The target is a putative pterin-4-alpha-carbinolamine dehydratase from Pseudomonadota.

Target sequence: MSEDLASQTCTPCRGGVPPLTPDEAEALLPQAPGWDLVDGATRLERRFSFANFAEALAFVDRVGQLAEEQGHHPEISFGWGHATVSWRTKKIKGLHRNDFIMAVRSGELVG

Starting antibody Fv, numbered sequentially along each chain: VH: EVQLVESGGGLVKPGGSLKLSCAASGFTRYLFIMSWVRQTPEKRLEWVAMINAASSRIYYPDSVKGRFTISRDNAKNTLYLQMSSLRSEDTAMYYCARSKFGAILAYWGQGTLVTVSA VL: DIQMTQSPASQSASLGESVTITCLASQTIFENVAWYQQKPGKSPQLLIYAADYLEDGVPSRFSGSGSGTKFSFKISSLQAEDFVSYYCQQDFSYPLTFGGGTKLEIK

In silico complex, binder last:
Amino acid sequence: MSEDLASQTCTPCRGGVPPLTPDEAEALLPQAPGWDLVDGATRLERRFSFANFAEALAFVDRVGQLAEEQGHHPEISFGWGHATVSWRTKKIKGLHRNDFIMAVRSGELVG
Amino acid sequence: EVQLVESGGGLVKPGGSLKLSCAASGFTRYLFIMSWVRQTPEKRLEWVAMINAASSRIYYPDSVKGRFTISRDNAKNTLYLQMSSLRSEDTAMYYCARSKFGAILAYWGQGTLVTVSA
Amino acid sequence: DIQMTQSPASQSASLGESVTITCLASQTIFENVAWYQQKPGKSPQLLIYAADYLEDGVPSRFSGSGSGTKFSFKISSLQAEDFVSYYCQQDFSYPLTFGGGTKLEIK
Repeated sequence: MSEDLASQTCTPCRGGVPPLTPDEAEALLPQAPGWDLVDGATRLERRFSFANFAEALAFVDRVGQLAEEQGHHPEISFGWGHATVSWRTKKIKGLHRNDFIMAVRSGELVG
Repeated sequence: EVQLVESGGGLVKPGGSLKLSCAASGFTRYLFIMSWVRQTPEKRLEWVAMINAASSRIYYPDSVKGRFTISRDNAKNTLYLQMSSLRSEDTAMYYCARSKFGAILAYWGQGTLVTVSA
Repeated sequence: DIQMTQSPASQSASLGESVTITCLASQTIFENVAWYQQKPGKSPQLLIYAADYLEDGVPSRFSGSGSGTKFSFKISSLQAEDFVSYYCQQDFSYPLTFGGGTKLEIK
């Protein structure tokens, strides 16, 4: 209802804030199609495919720009024709709403 | 040091148009979300527009949607607000603001006054 | 749209006292709240973000707290320069919205 992640913004996460429970994470996941909950719902991950290395690198650069704008940063691995993006909140050792916001936003950068 | 300087305000009749500018300086890369915020004569603060670095995400409140257009020129480090169909309730001091990150407005210009009156 | 109800609209206090200003959000905004100071004739200045983070260069007598829908902003040991206006703002979702402001006056 008022849970549209695409229109929300990140804010710094305090230490001691409990991570999203698996049930809470599962409830948000439909808004982030293509993303998987991994490591017991403590991390979001999605693999992206491209025609070549230059396209993968360009995508990684766009994700980097978004991360700097929002102040929340991913782990990325990439190579010829692929990139894997991972979101989690290290401070709470799990998932925060920020991670889902960034999953939605970074998924929009394909193309 | 980040500096934001607005210009282009003035007196305008209802139904008129005005274009505001905001010159930004004090950084070497223009990667920040920018906003316009206005303050009415009653001292209420109202956010009126947002644009991201790529100009790919833009938001307005219903009160100005369809009448105001935010844009930016990253090569010139300049933010714009094109205002049209102006009404008396648009009378305000218009501030340019730069986000720290997200929608946290850490840097503000000194404002430019827009007066809409018959 | 998320409404931010800020209270009080005005408050008188003496030097050295403490004051607390509150904002109520019309729905949960988690910790996405900022507090601004505005001196007469000047633009707003960010003091607090993410409910309780102090912006660099802001004196430690300013603090914030809260989560969900209720947020507090406190000034301890009021100094002469603190008798100005203060605003809360939700930065959770667009449209961004501000509280109505609090004018702090010296008694």

All structures and binding outcomes here are predictions, and none has been checked by experiment.

## Mutant 1

Light Ala50→Met + Asp91→Arg + Tyr94→His is predicted to bind far more weakly than the starting design, our first parent. In the parent, light Ala50 rests on target Pro12, while light Asp91 and Tyr94 make backbone hydrogen bonds to target Thr9 and Ser7. The mutant has no reliable docked structure, so crowding of this N-terminal stretch by the longer side chains is only a guess.

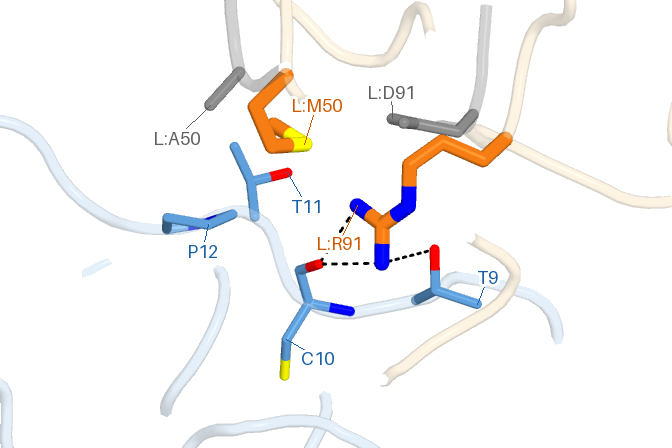
Light Ala50→Met and Asp91→Arg beside target Thr9 to Pro12, with old side chains gray, new ones orange and target residues blue. Dashes in these pictures mark polar contacts in a single prediction; the text counts only contacts that most of the models share.

## Mutant 2

With heavy Gly102→Gln + light Tyr94→Phe, the modelled interface deteriorates sharply. Heavy Gln102 keeps the CDR-H3 backbone hydrogen bond to target Glu69 and adds bonds to target Cys10 and Gln70. However, light 94 loses its bond to target Ser7, and heavy Ala103 and light Asn32 lose contacts with target Thr9. Fitting glutamine in may displace its neighbours.

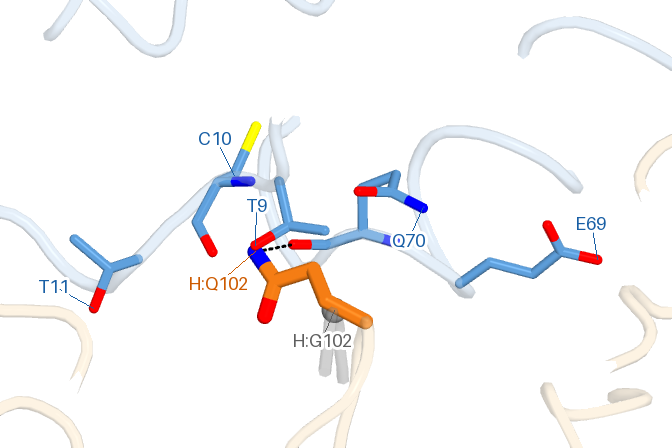
Heavy Gly102→Gln near target Cys10, Glu69 and Gln70.

## Mutant 3

For heavy Leu31→Tyr + light Tyr53→Phe, predicted affinity rises, and both substitutions enter the parent. Heavy Tyr31 retains the backbone hydrogen bond to target Gln65, and neighbouring heavy Phe32 now meets target Glu69. Light Phe53 still covers target Pro12 and Arg14, so the hydroxyl seems dispensable. Two light-chain bonds to target Thr9 disappear, and the contacts do not clearly explain the gain.

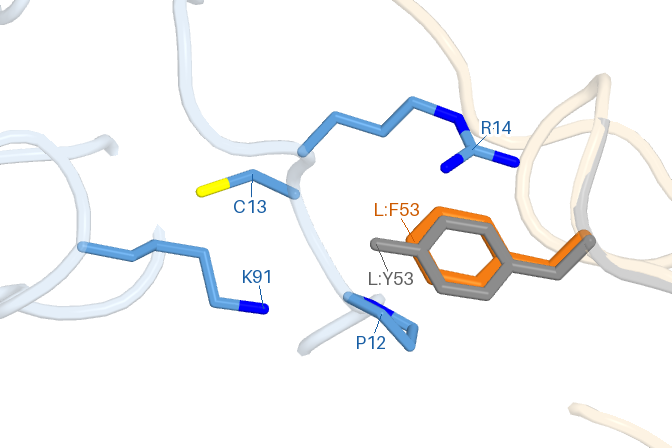
Light Tyr53→Phe beside target Pro12, Cys13 and Arg14.

## Mutant 4

Heavy Tyr30→Phe + heavy Ile104→Asn + light Phe30→Leu is much less likely to bind, by the model. In the parent, heavy Tyr30 lies against target Gln65 and Glu68, heavy Ile104 grazes target Thr11 and Pro12, and light Phe30 leans on target Arg97. Losing that last ring or putting a polar group near the proline could hurt, but no dependable complex emerges to tell us.

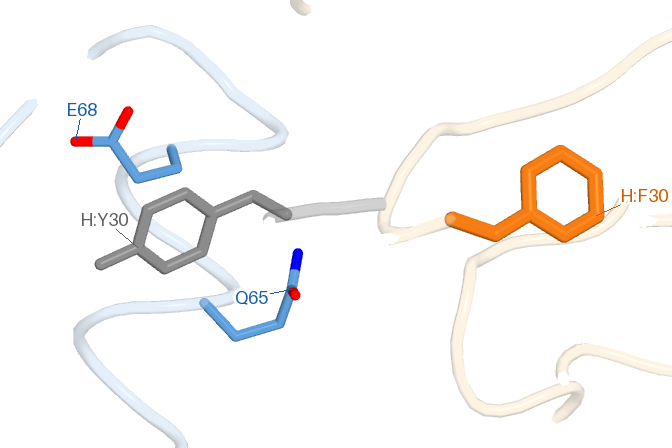
Heavy Tyr30→Phe, overlaid on the parent's pose, near target Gln65 and Glu68.

## Mutant 5

Heavy Ile33→Val + heavy Tyr59→Phe + heavy Ile104→Val + light Ser93→Asp is predicted to weaken binding greatly. Light Asp93 gains a hydrogen bond to target Ser7, and heavy Val33 still touches target Glu69. But the trimmed heavy 59 and 104 lose their faint contacts, and heavy Tyr31 loses its bond to target Gln65. A looser heavy-chain fit may outweigh the new bond.

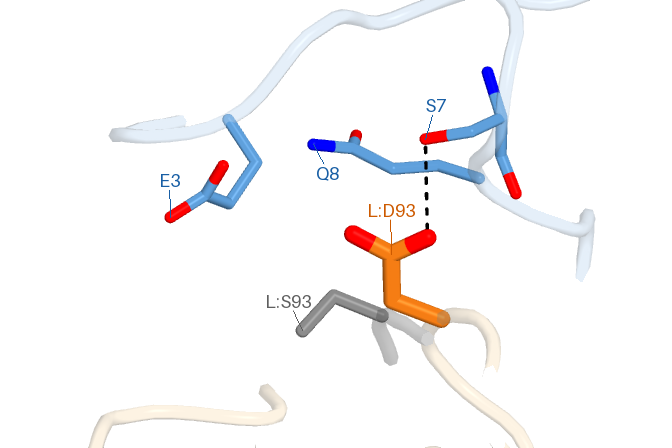
Light Ser93→Asp near target Ser7 and Gln8.

## Mutant 6

On making heavy Ile33→Ser + heavy Arg57→Asp + light Ala50→Leu, predicted affinity falls steeply. There is no credible pose to inspect. The parent's heavy Arg57 forms a salt bridge with target Glu108, so reversing its charge could turn attraction into repulsion. Serine also offers target Glu69 less packing surface, and leucine adds bulk against target Pro12.

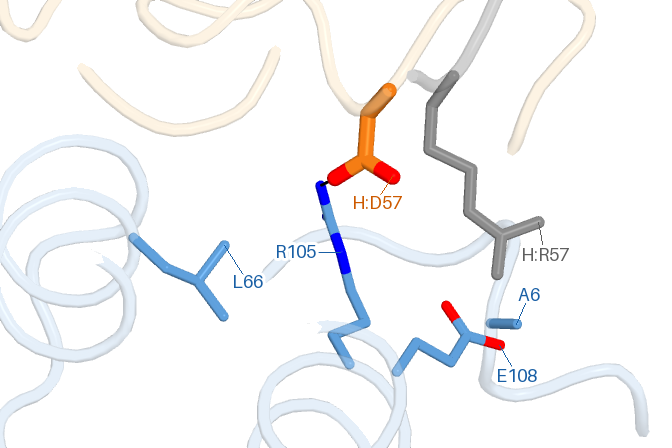
Heavy Arg57→Asp near target Arg105 and Glu108.

## Mutant 7

Heavy Ile33→Phe + heavy Phe101→Leu + heavy Ile104→Arg + light Asp52→Tyr is predicted to bind much more weakly. The model cannot place it with confidence. Tyrosine cannot replace the salt bridge from light Asp52 to target Arg14, and the heavy substitutions reshape the surface facing target Pro12 and Glu69 to Gly71. Any of these could contribute.

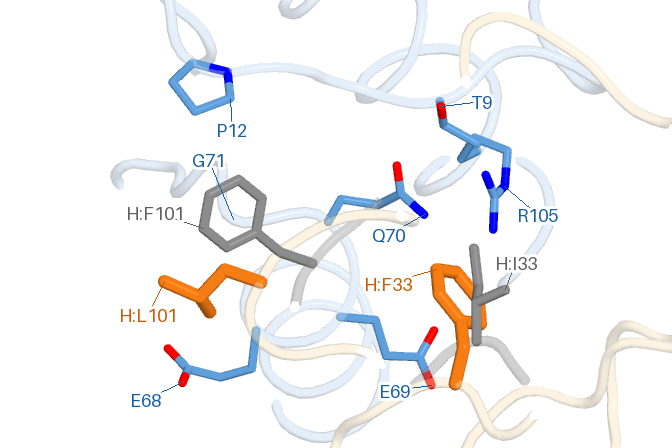
Heavy Phe101→Leu and Ile33→Phe around target Pro12 and Glu69 to Gly71.

## Mutant 8

Heavy Tyr31→Arg + light Tyr94→Phe is less likely to bind, by the model. Heavy 31 keeps its backbone bond to target Gln65, light 94 stays against target Thr9, and heavy Arg29 even gains a salt bridge to target Asp61. These contacts leave the decline unexplained.

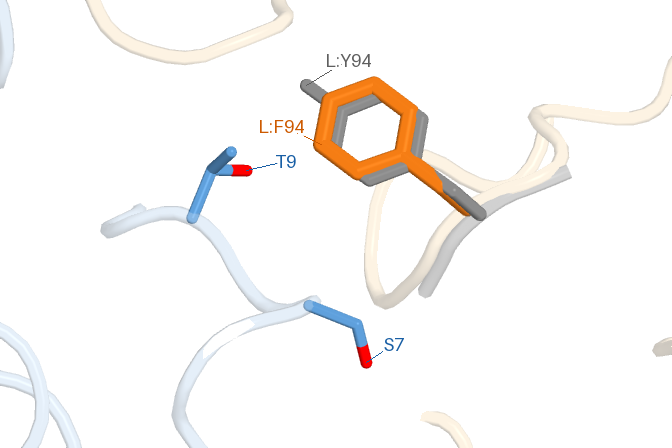
Light Tyr94→Phe beside target Ser7 and Thr9.

## Mutant 9

With heavy Ile33→Glu + Phe101→Ile + Gly102→Ala, the modelled interface improves, and all three carry forward. Heavy Glu33 sits near the like charge of target Glu69, but hydrogen-bonds to target Gln70 and forms a salt bridge with target Arg105, which plausibly compensates. Heavy Ile101 still covers target Pro12 and Gly71.

Heavy Ala102 keeps the backbone bond to target Glu69 and adds packing against target Cys10 and Gln70. A methyl group may fit where glutamine was too large. Heavy 30 and 31 give up some contacts, and no substitution can be credited alone.

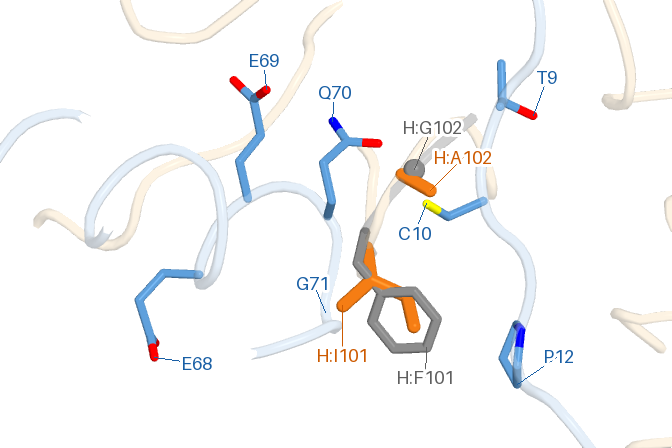
Heavy Phe101→Ile and Gly102→Ala among target Cys10, Pro12 and Glu69 to Gly71.

## Mutant 10

Heavy Ala53→His + light Val33→Leu + light Ser93→Thr + light Tyr94→Ser is predicted to bind more tightly, and all four join the parent. Heavy Ala53 offered only a backbone bond to target Glu69. Histidine keeps it, and its polar ring packs against and hydrogen-bonds to both target Gln65 and Glu69, a plausible source of the gain.

Light Leu33 has no lasting target contact, light Thr93 keeps a bond to the target Ser7 backbone, and light Ser94 only brushes that residue. Light Ala50 and Phe53 pick up target Thr11 and Cys13, respectively.

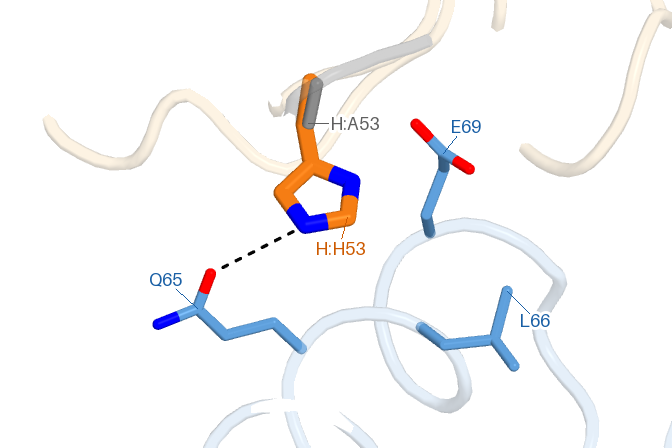
Heavy Ala53→His beside target Gln65 and Glu69.

## Mutant 11

After heavy Tyr31→His + Glu33→Tyr + His53→Arg, predicted affinity falls a long way. Heavy His31 preserves packing against target Gln65 and Glu68, and heavy Tyr33 hydrogen-bonds to target Glu69, Gln70 and Arg105. Heavy Arg53, however, makes none of the histidine's contacts. That is the likeliest cost, and it shows that a positive charge near a glutamate does not guarantee a salt bridge.

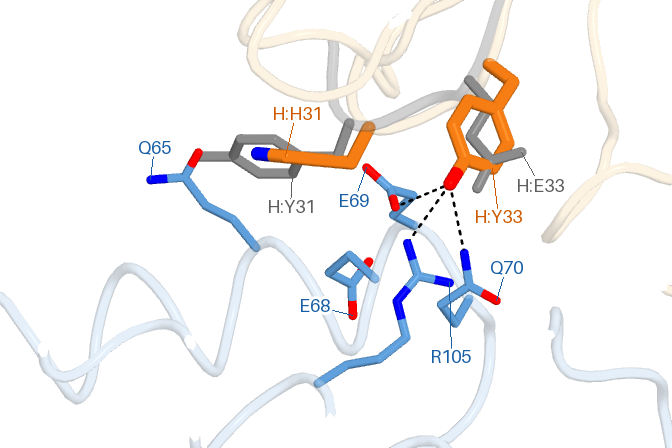
Heavy Glu33→Tyr and Tyr31→His near target Gln65, Glu68, Glu69 and Arg105.

## Mutant 12

Heavy Tyr31→Leu + heavy Arg57→Met + light Asp91→Leu is predicted to weaken binding. Heavy Met57 still lies against target Arg105 but loses the salt bridge to target Glu108 and the hydrogen bond to target Ala6. Heavy Leu31 no longer reaches target Glu68. These losses seem to outweigh light Leu91's new backbone bond to target Thr9.

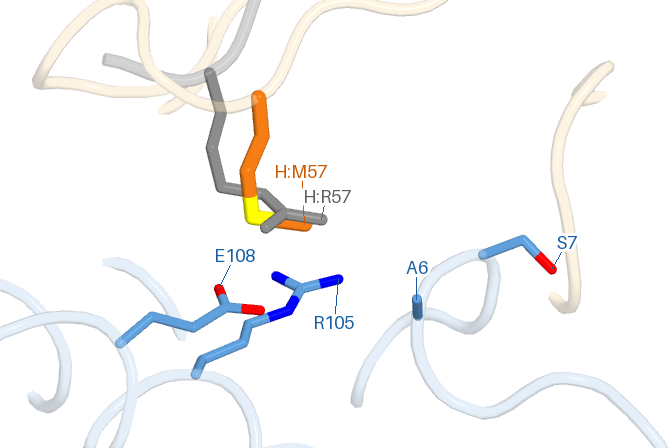
Heavy Arg57→Met near target Ala6, Arg105 and Glu108.

## Mutant 13

Heavy Tyr30→Arg + light Gln27→Ile + light Asn32→Leu + light Asp91→Gly is far less likely to bind, by the model. Light Leu32 still touches target Thr11 but lacks the amide that bonded to the target Thr9 backbone, although light Gly91 gains a bond to that residue. Heavy 30 stays out of contact, and light 27 stays on target Met1. Heavy His53 also loses target Gln65, so the damage may extend across both chains.

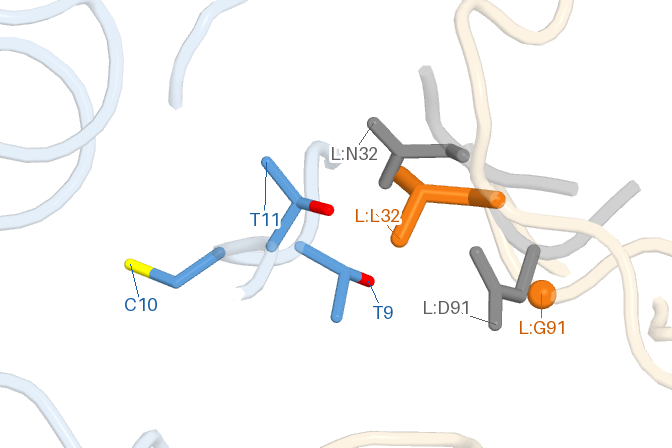
Light Asn32→Leu and Asp91→Gly beside target Thr9 to Thr11.

## Mutant 14

The substitutions heavy Phe32→His + light Phe53→Ile + light Asp91→Glu + light Phe92→Met make the modelled interface deteriorate severely. Light Ile53 only skims the target Pro12 to Arg14 patch that phenylalanine covered, and light Met92 loses packing against target Gln8. Flat rings may suit these surfaces better. Heavy 32 and light 91 remain marginal contacts, while heavy His53 loses its side-chain hydrogen bonds.

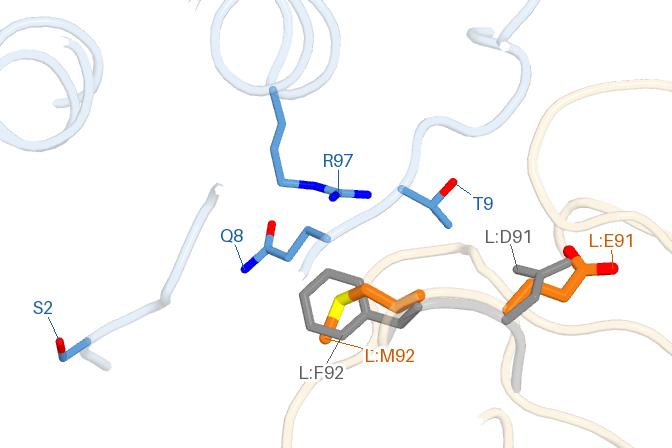
Light Phe92→Met and Asp91→Glu near target Gln8 and Thr9.

## Mutant 15

Heavy Asn52→Asp + heavy His53→Ala + heavy Ile101→Gly + light Phe30→Tyr is predicted to bind far more weakly. Heavy Asp52 puts another negative charge beside target Glu69, heavy Ala53 retains only the backbone bond to that residue, and heavy Gly101 has no side chain to cover target Pro12. Light Tyr30 still meets target Arg97, so suspicion falls on the heavy substitutions.

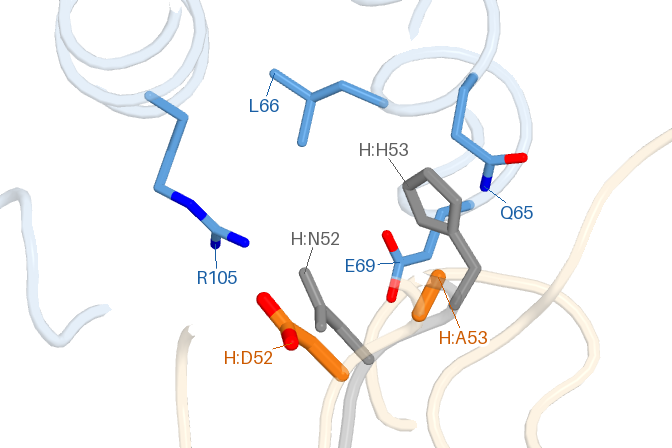
Heavy His53→Ala and Asn52→Asp near target Gln65 and Glu69.

## Mutant 16

Light Phe30→Leu + Asp91→Glu is predicted to weaken binding drastically. Light Leu30 hardly reaches target Arg97, whose flat, charged tip generally pairs well with an aromatic ring. Light Glu91 only grazes target Thr9, as aspartate did, and packing against target Thr11, Pro12 and Cys13 thins. The lost ring is a reasonable suspect, though neither substitution is tested alone.

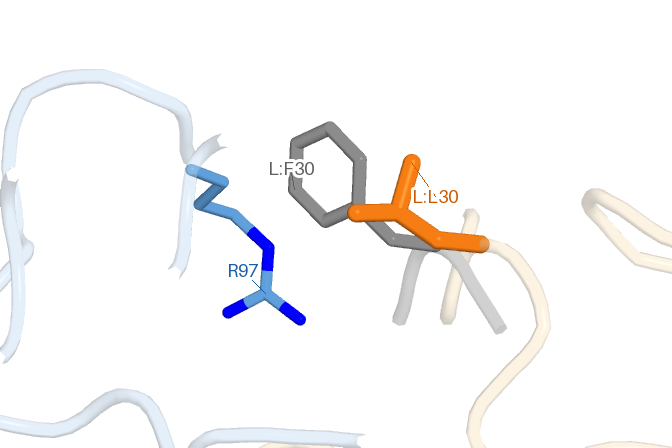
Light Phe30→Leu beside target Arg97.

## Mutant 17

For heavy Ala102→Gln + heavy Ile104→Met + light Asn32→Ser + light Phe92→Tyr, predicted affinity falls sharply, and the model finds no trustworthy complex. In the parent, light Asn32 and Phe92 hydrogen-bond to target Thr9, heavy Ile104 rests on target Pro12, and heavy Ala102 bonds to the target Glu69 backbone. Glutamine at heavy 102 may again be too large, and serine may be too short to replace light Asn32.

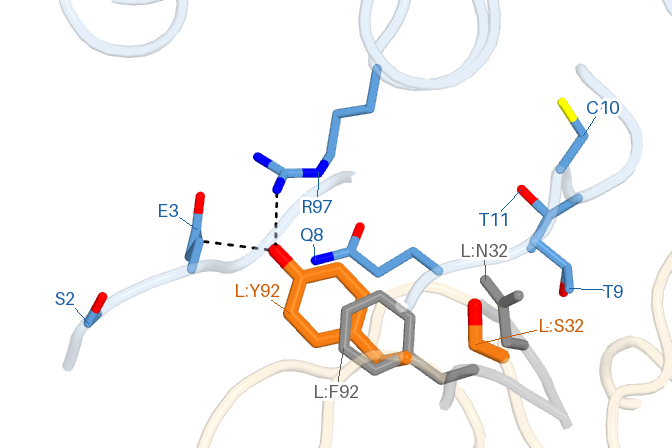
Light Phe92→Tyr and Asn32→Ser near target Gln8 to Thr11.

## Mutant 18

With heavy Tyr59→Met + heavy Ile101→Lys + light Tyr49→Thr + light Phe53→Leu, the modelled interface deteriorates greatly. Heavy Lys101 loses target Pro12, light Thr49 in the framework scarcely touches it, and light Leu53 keeps it but loses target Cys13 and Arg14. Heavy 59 has no stable contact either way. Stripping the hydrophobic cover from the proline probably contributes, and heavy His53 loses target Gln65 too.

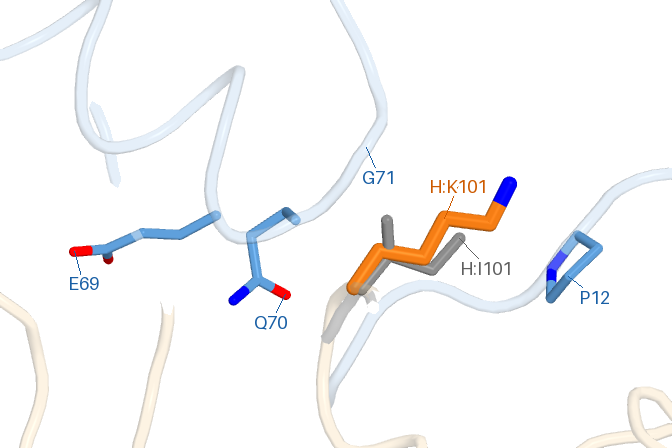
Heavy Ile101→Lys near target Pro12 and Gly71.

## The final design

The best design overall is mutant 10, which also carries the substitutions of mutants 3 and 9. It has a confidently modelled interface and is predicted to bind far more tightly than the start.

Final sequence: VH: EVQLVESGGGLVKPGGSLKLSCAASGFTRYYFEMSWVRQTPEKRLEWVAMINHASSRIYYPDSVKGRFTISRDNAKNTLYLQMSSLRSEDTAMYYCARSKIAAILAYWGQGTLVTVSA VL: DIQMTQSPASQSASLGESVTITCLASQTIFENLAWYQQKPGKSPQLLIYAADFLEDGVPSRFSGSGSGTKFSFKISSLQAEDFVSYYCQQDFTSPLTFGGGTKLEIK

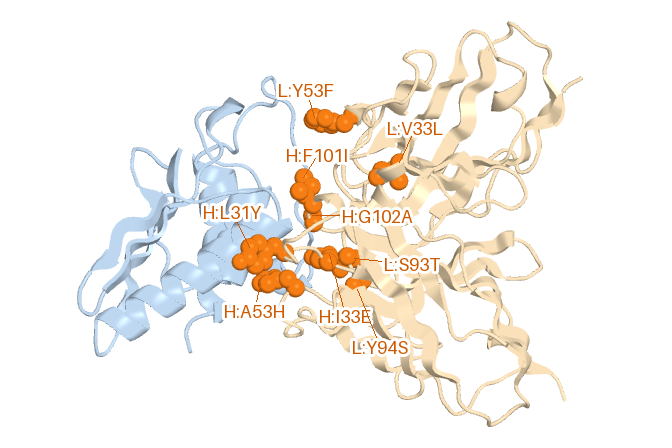
The whole final complex, with the target pale blue, the antibody pale orange and side chains that differ from the start as orange spheres.

## What this target wants

Every mutant combines substitutions, so these preferences are inferences. Around target Pro12, the predictions favor a hydrophobic cover of heavy Ile101 and Ile104 with light Tyr49, a small Ala50 and an aromatic Phe53. Target Ser7 to Thr9 offers hydrogen bonds, largely through its backbone, taken up by light Asn32, Phe92 and Thr93. Target Arg14 pairs with the acidic light Asp52, and target Arg97 with a ring at light 30.

On the helix carrying target Gln65 to Gln70, the predictions favor heavy Tyr31 for packing, heavy His53 and Glu33 for hydrogen bonds, and a small residue at heavy 102. Heavy Arg57 supplies the positive partner for target Glu108.

The predictions argue against added bulk at light 50, glutamine at heavy 102, losing the rings at light 30, 53 and 92, removing the charges at heavy 57 and light 52, and replacing heavy His53. New hydrogen bonds are no guarantee of improvement, since several mutants gain them while losing other contacts, and their predicted affinity falls.